Side-chain replacements in a minibinder against a Corynebacterium RapZ C-terminal domain-containing protein

Target sequence: MIQFVSYGIKNGPPPAFDVLIDCLDLPDPSPVVLDTPGTTAEVAEVILGANPLVQSWLQVVTALVLERMKTDGSFTVAFACSAGWHRSPFAAEHVAAMLRAAGVEVAVCHRDLEVIG

Starting binder, 70 residues: NKELKELEKYLKELEKYFKRRGFARVRLSKKTSKKEKKRLRKVQVKKLKEIIKKLKKKIKKYKKKEKKAQ

The site comprised a helical face of the target, from Leu48 to Thr71, and the neighboring strand and loops between Phe17 and Asp25. Binder helix 1 lay against target Pro52 and Leu53, a loop covered Trp57, a short strand paired with the target's strand, and helix 2 followed the face toward Thr71. All structures, and all gains, losses and ties in binding, were computed rather than measured. Each variant was compared with its parent, the best design up to that point.

Variant 1. The complex with Ala24Arg + Arg25Lys + Leu28Gln + Gln44Thr was predicted to be much looser than with the parent. Arg24 gave up alanine's contact with target Trp57, and Gln28 left Val19 to hydrogen-bond with Arg68. Lys25 kept the salt bridges to target Asp22 and Asp25, while Thr44 added Leu64. Lost nonpolar contact at binder positions 24 and 28 was a plausible cause.

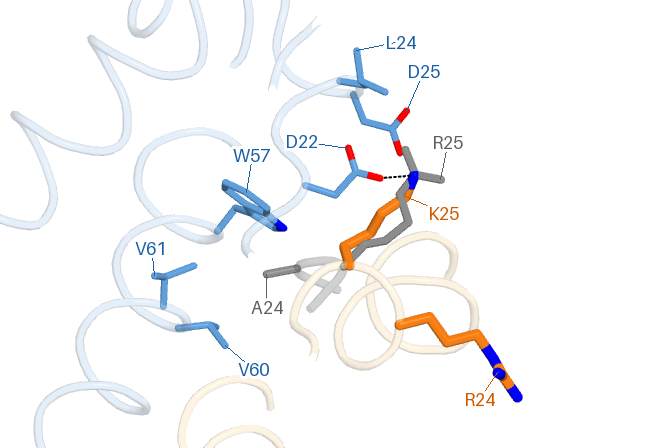
Arg25Lys and Ala24Arg near target Asp22, Asp25 and Trp57, with old side chains gray, new ones orange and target residues blue. Each close-up shows one of several predicted models, with close polar atoms joined by dashes; the text follows the consensus of the predictions, so the two can differ.

Variant 2. Tyr10Asp + Ile51Val rendered the binder far less sticky in the model. Tyr10 had covered target Pro52 and Leu53 and hydrogen-bonded to Ser56, whereas Asp10 only grazed the first two. Val51 retained target Ser56 but lost Gln59. A short, charged side chain probably replaced the ring poorly on this nonpolar patch.

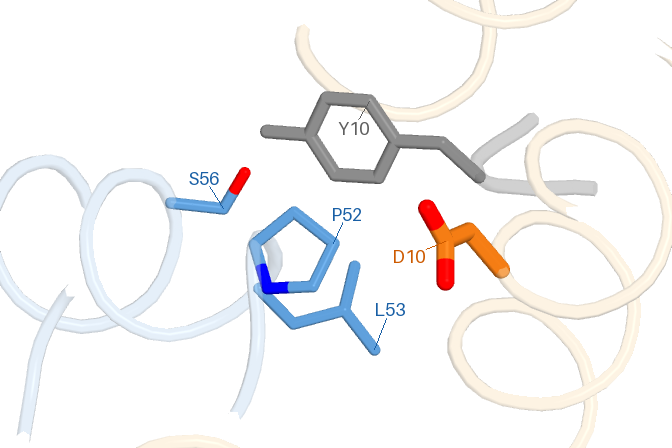
Tyr10Asp with target Pro52, Leu53 and Ser56.

Variant 3. The computed effect of Glu13Met + Ile51Asn on binding was detrimental. Met13 added target Pro52 to the existing Leu53 contact. Asn51 exchanged isoleucine's packing against target Ser56 and Gln59 for a hydrogen bond to Gln59, which may not have repaid the lost coverage.

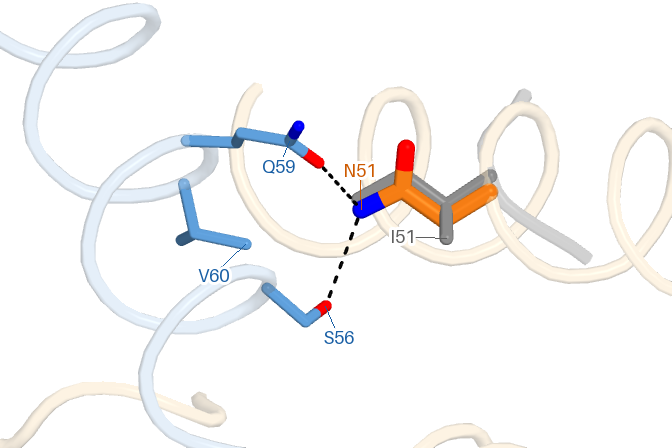
Ile51Asn with target Ser56, Gln59 and Val60.

Variant 4. For Phe23Trp + Arg27Glu + Glu36Val + Arg39Tyr, predicted binding was much lower. Trp23 met the same target residues as phenylalanine, while Glu27 kept its backbone pairing but lost its packing against target Leu20. Val36 and Tyr39 both lost hydrogen bonds to target Thr71, and the salt bridge to Glu67 became a hydrogen bond. Disruption of this polar cluster may have contributed.

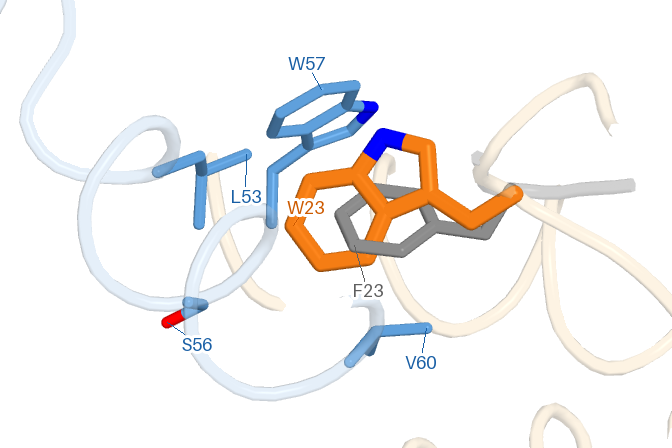
Phe23Trp with target Leu53, Ser56, Trp57 and Val60.

Variant 5. With Tyr10Phe + Tyr17Ala + Leu28Ile + Ser29Thr, the binder was expected to grip the target far worse. Phe10, lacking a hydroxyl, lost the bond to target Ser56, and Ala17 lost a marginal contact with Leu53. Ile28 no longer rested on target Val19, although Thr29 stayed paired with Asp18 and added Phe17. The β-branched residues may have fitted the binder's strand and adjoining loop poorly.

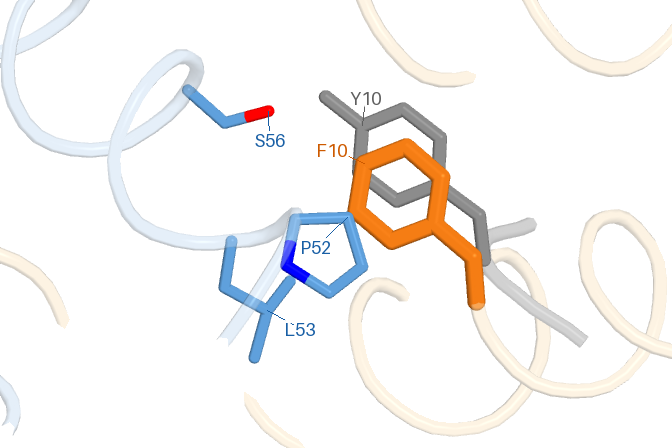
Tyr10Phe with target Pro52, Leu53 and Ser56.

Variant 6. The binder bearing Ser29Trp + Ile51Thr was predicted to stick much worse than the parent. It could not be placed reliably on the target, so its contacts were unknown. In the parent, Ser29 paired with the backbone of target Asp18, where tryptophan might be too bulky, and Ile51 offered Ser56 and Gln59 more nonpolar surface than threonine could.

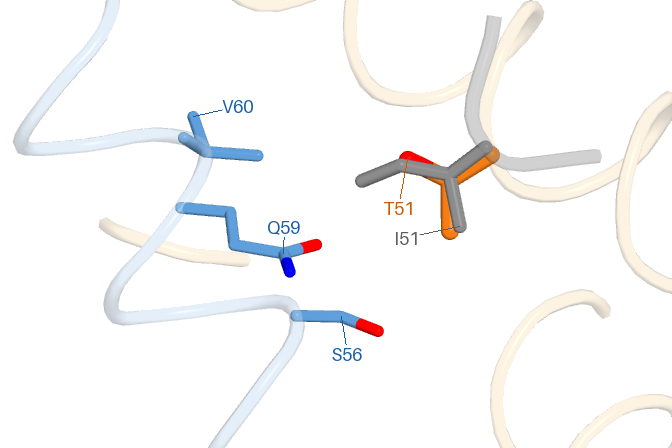
Ile51Thr with target Ser56, Gln59 and Val60.

Variant 7. Leu14Asn + Arg27Ile + Leu28Asp + Ile51Thr gave a far looser predicted complex, again without a dependable binding geometry. The parent's Leu14, Leu28 and Ile51 had lain against target Leu53, Val19 and Ser56, respectively, and Arg27 against Phe17 and Leu20. Making the three aliphatic residues polar probably removed useful packing.

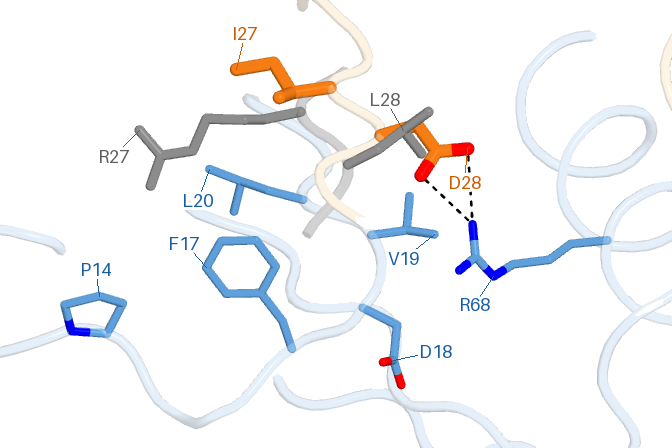
Arg27Ile and Leu28Asp near target Phe17, Asp18, Val19, Leu20 and Arg68.

Variant 8. Ala24Val + Ile51Met made the modelled binder stickier toward the target. Ala24 had reached only target Trp57, but Val24 also engaged Ile21, Val60 and Val61, apparently filling a hydrophobic recess more completely. Met51 kept target Ser56 and lost Gln59. The contacts pointed to valine as the likelier contributor, although it was not tested alone. This variant became the parent.

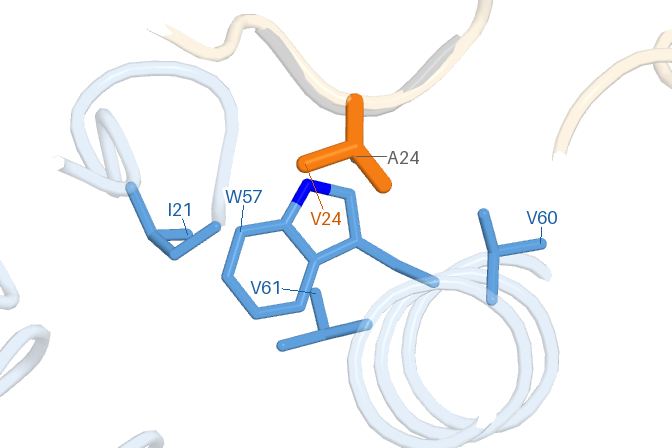
Ala24Val with target Ile21, Trp57, Val60 and Val61.

Variant 9. The predicted effect of Tyr17Leu + Phe23Val + Glu36Tyr + Arg39Trp was strongly detrimental. Leu17 settled against target Leu53, but Val23 kept only Val60, abandoning Leu53, Ser56 and Trp57. The aromatic residues at binder positions 36 and 39 lost the bonds to target Thr71 and the salt bridge to Glu67. Either region could have accounted for the decline.

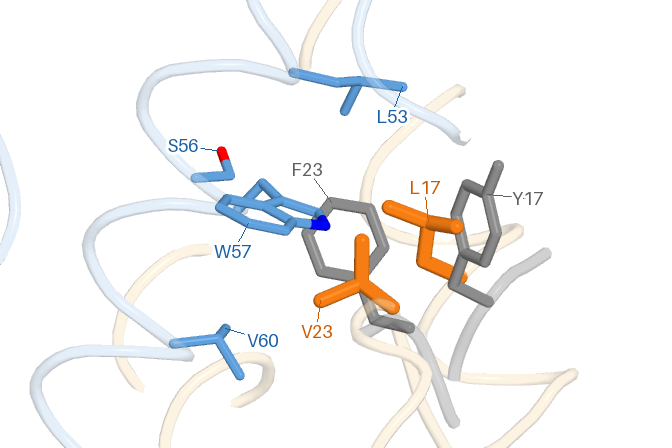
Phe23Val and Tyr17Leu with target Leu53, Ser56, Trp57 and Val60.

Variant 10. For Glu6Trp + Tyr10His + Glu13Gln + Lys47Leu, computed binding was higher. Glu6 had made no lasting contact, whereas Trp6 lay across target Gly49, Asn51 and Pro52. His10 preserved tyrosine's interactions and added a hydrogen bond to the target's Pro52 backbone, and Gln13 added one to Asn51. Leu47 lost target Gln59 but kept Val60 and Ala63, a nonpolar surface suited to leucine. The gain could not be assigned to one replacement, and all four passed into the new parent.

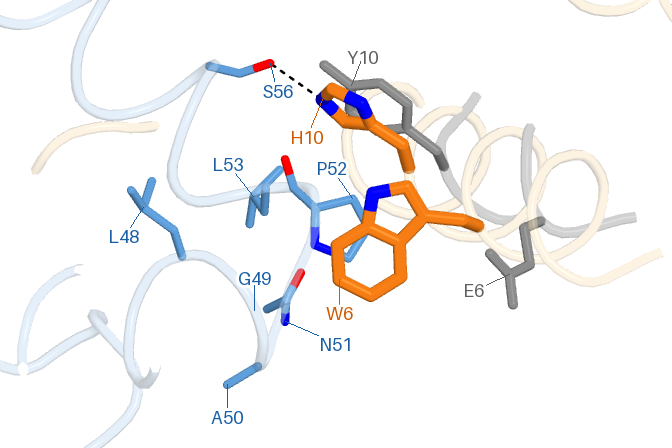
Tyr10His and Glu6Trp along target residues Leu48 to Leu53 and Ser56.

Variant 11. With Trp6Arg + His10Phe + Arg20Lys + Phe23Leu, the predicted grip on the target was about the same. Arg6 lost tryptophan's contacts, and Phe10 covered target Pro52 and Leu53 without histidine's hydrogen bonds. Leu23 retained target Ser56 and Trp57, while binder position 20 stayed off the interface. The contacts did not explain why so much loss was tolerated, but neither Trp6 nor the His10 bonds appeared essential. The parent was retained.

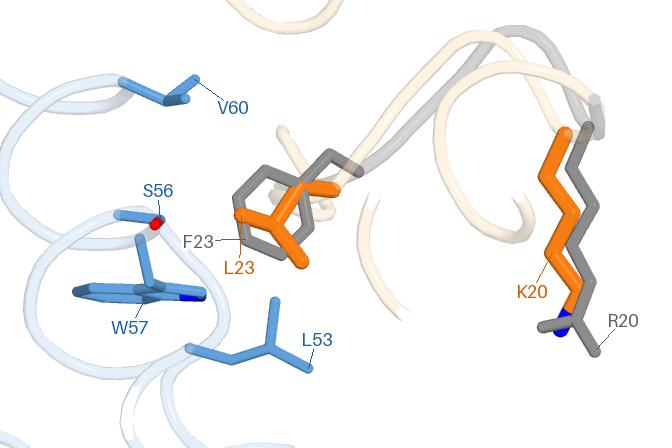
Phe23Leu and Arg20Lys, shown with target Leu53, Ser56, Trp57 and Val60.

Variant 12. The binder bearing His10Ser + Phe23Asp + Glu36Leu + Arg39Trp was expected to stick far worse than the parent, and its position on the target was uncertain. The replacements removed the rings that had covered target Pro52, Leu53 and Trp57, along with the charged residues serving Glu67 and Thr71. Several anchors were probably weakened together.

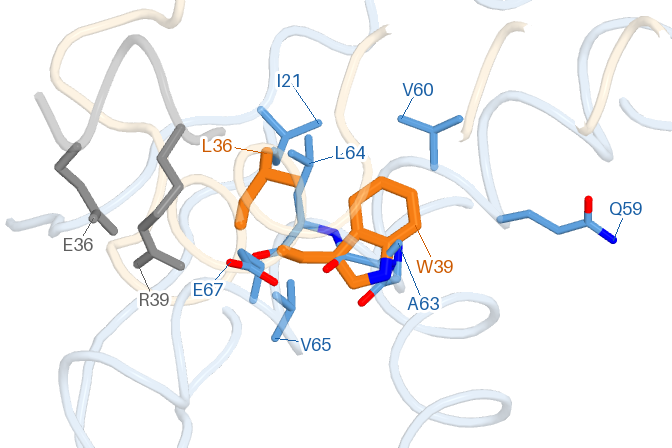
Arg39Trp and Glu36Leu, with the variant laid onto the parent's pose, near target Ala63, Leu64 and Glu67.

Variant 13. The complex with Phe23Asn + Leu47Phe was predicted to be looser than with the parent. Asn23 lost phenylalanine's contacts with target Leu53, Ser56, Trp57 and Val60. Phe47 kept target Val60 and Ala63 and added Gln59, so the small polar residue on a largely hydrophobic surface was the likelier liability.

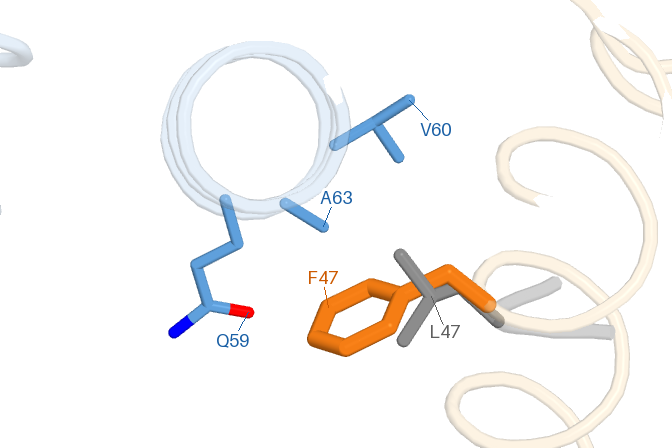
Leu47Phe with target Gln59, Val60 and Ala63.

Variant 14. Arg20Lys + Lys38Arg left the modelled binder about as sticky as before. Neither position engaged the target consistently before or after, and both replacements conserved the positive charge, which was consistent with the neutral result. Neither was adopted.

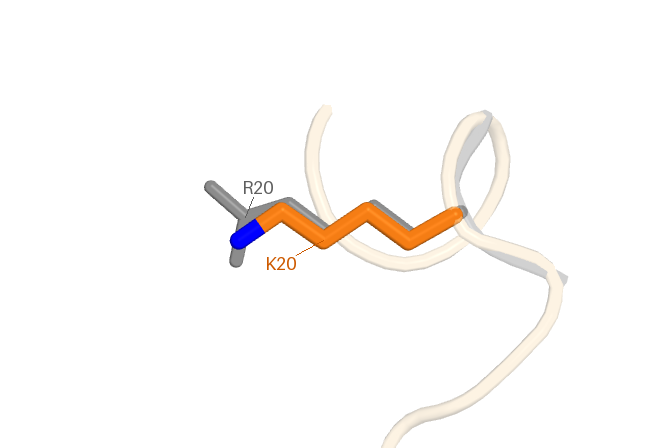
Arg20Lys, with no target residue close enough to be drawn.

Variant 15. The computed effect of Lys9Leu + Leu40Phe was neutral. Leu9 touched target Pro52 as lysine had. Phe40 added target Val19 and Arg68 to leucine's Leu64 and Glu67, while binder Leu47 lost target Ala63. The ring appeared to fit, but its wider reach brought no net benefit and the parent was kept.

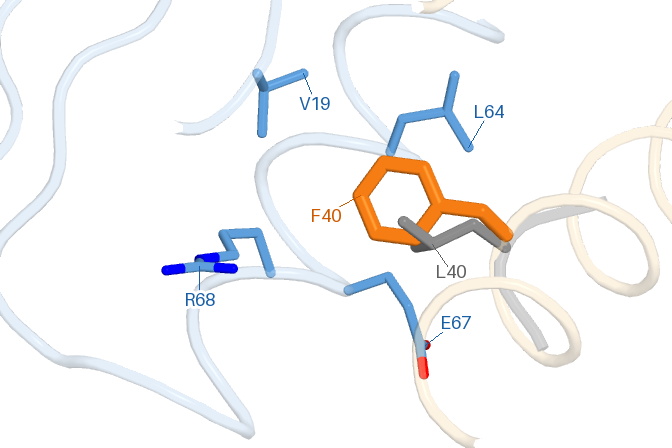
Leu40Phe with target Val19, Leu64, Glu67 and Arg68.

Variant 16. For Lys5Arg + Trp6Arg + Lys9Leu + Phe23Leu, predicted binding was steady. Arg5 remained off the interface and Leu9 kept target Pro52. Arg6 lost target Gly49 and Asn51 but retained Pro52 and hydrogen-bonded to the Leu48 backbone. Leu23 lost only target Val60, suggesting again that leucine was large and nonpolar enough to substitute for phenylalanine. The parent was unchanged.

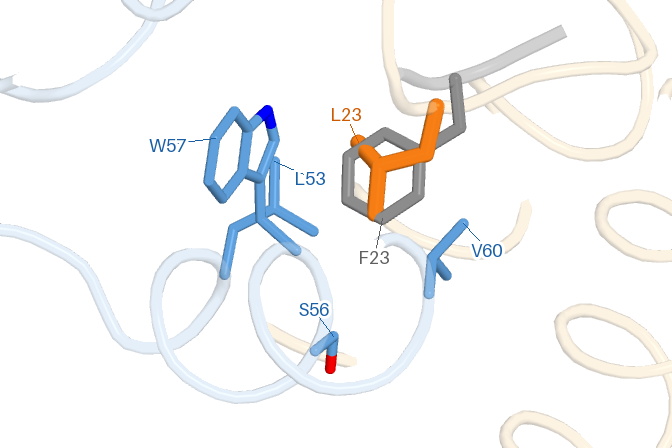
Phe23Leu with target Leu53, Ser56, Trp57 and Val60.

Variant 17. With Lys9Leu + Gln13Val + Leu14Met + Glu36Lys, the binder was predicted to grip much worse. Leu9 drifted from target Pro52. Val13 and Met14 kept target Leu53, but valine could not hydrogen-bond to Asn51. Lys36 formed a salt bridge with target Asp72 yet sat near the positive Arg68, and both it and binder Arg39 lost their bonds to Thr71. The charge reversal was a plausible cause, though it was not isolated.

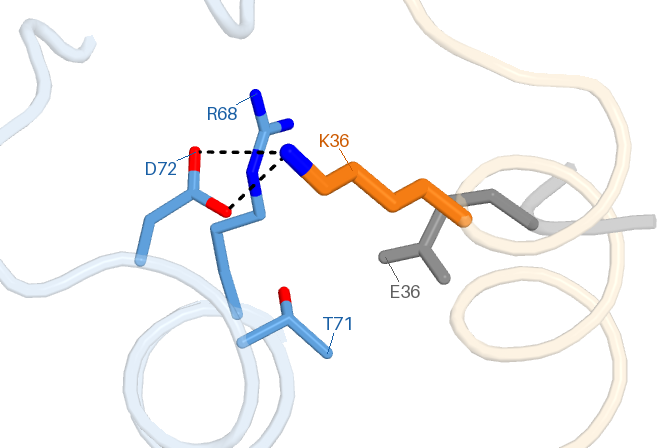
Glu36Lys with target Arg68, Thr71 and Asp72.

Variant 18. The binder bearing Lys9Tyr + Arg25His was expected to stick about as well as the parent. Tyr9 maintained the contact with target Pro52. His25 preserved the backbone pairing with target Asp22 and replaced the salt bridge to Asp25 with a hydrogen bond, suggesting that a full positive charge was dispensable there. Neither replacement was carried forward.

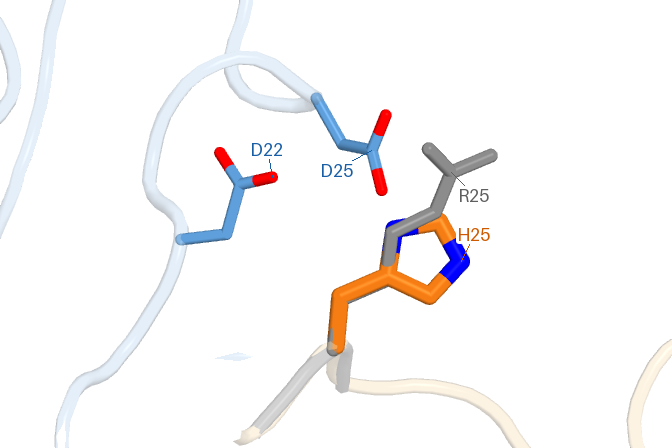
Arg25His with target Asp22 and Asp25.

The best design was variant 10, which carried Glu6Trp + Tyr10His + Glu13Gln + Ala24Val + Lys47Leu + Ile51Met. It had a confidently modelled interface and was predicted to bind better than the starting design.

Final binder: NKELKWLEKHLKQLEKYFKRRGFVRVRLSKKTSKKEKKRLRKVQVKLLKEMIKKLKKKIKKYKKKEKKAQ

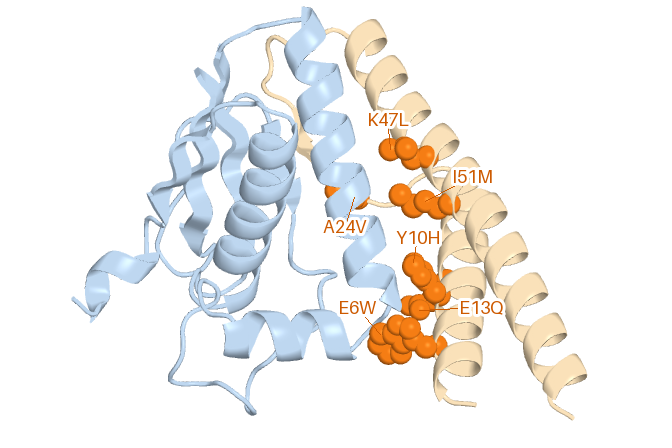
The final complex, with the target pale blue, the binder pale orange and side chains that differ from the start as orange spheres.

Because replacements were always combined, the preferences at individual positions remained inferences. The predictions favored hydrophobic coverage of the target's helical face: Phe or Leu at binder position 23 against Trp57, Val at 24 among Ile21, Trp57, Val60 and Val61, and a ring at 10 over Pro52 and Leu53. Leu at 47 and Met at 51 were compatible with the surface around target Val60. The predictions also favored keeping binder Arg27, Leu28 and Ser29 along the target's strand, Leu14 against its Leu53, and Glu36 and Arg39 beside its Glu67 and Thr71, since every variant altering any of these fared much worse.

Binder positions 5, 6, 9, 20, 25, 38 and 40 tolerated at least some replacements. The changes to avoid, according to the predictions, were small polar residues at binder positions 10, 23 and 51, valine at 23, arginine at 24, and a positive charge at 36 next to target Arg68.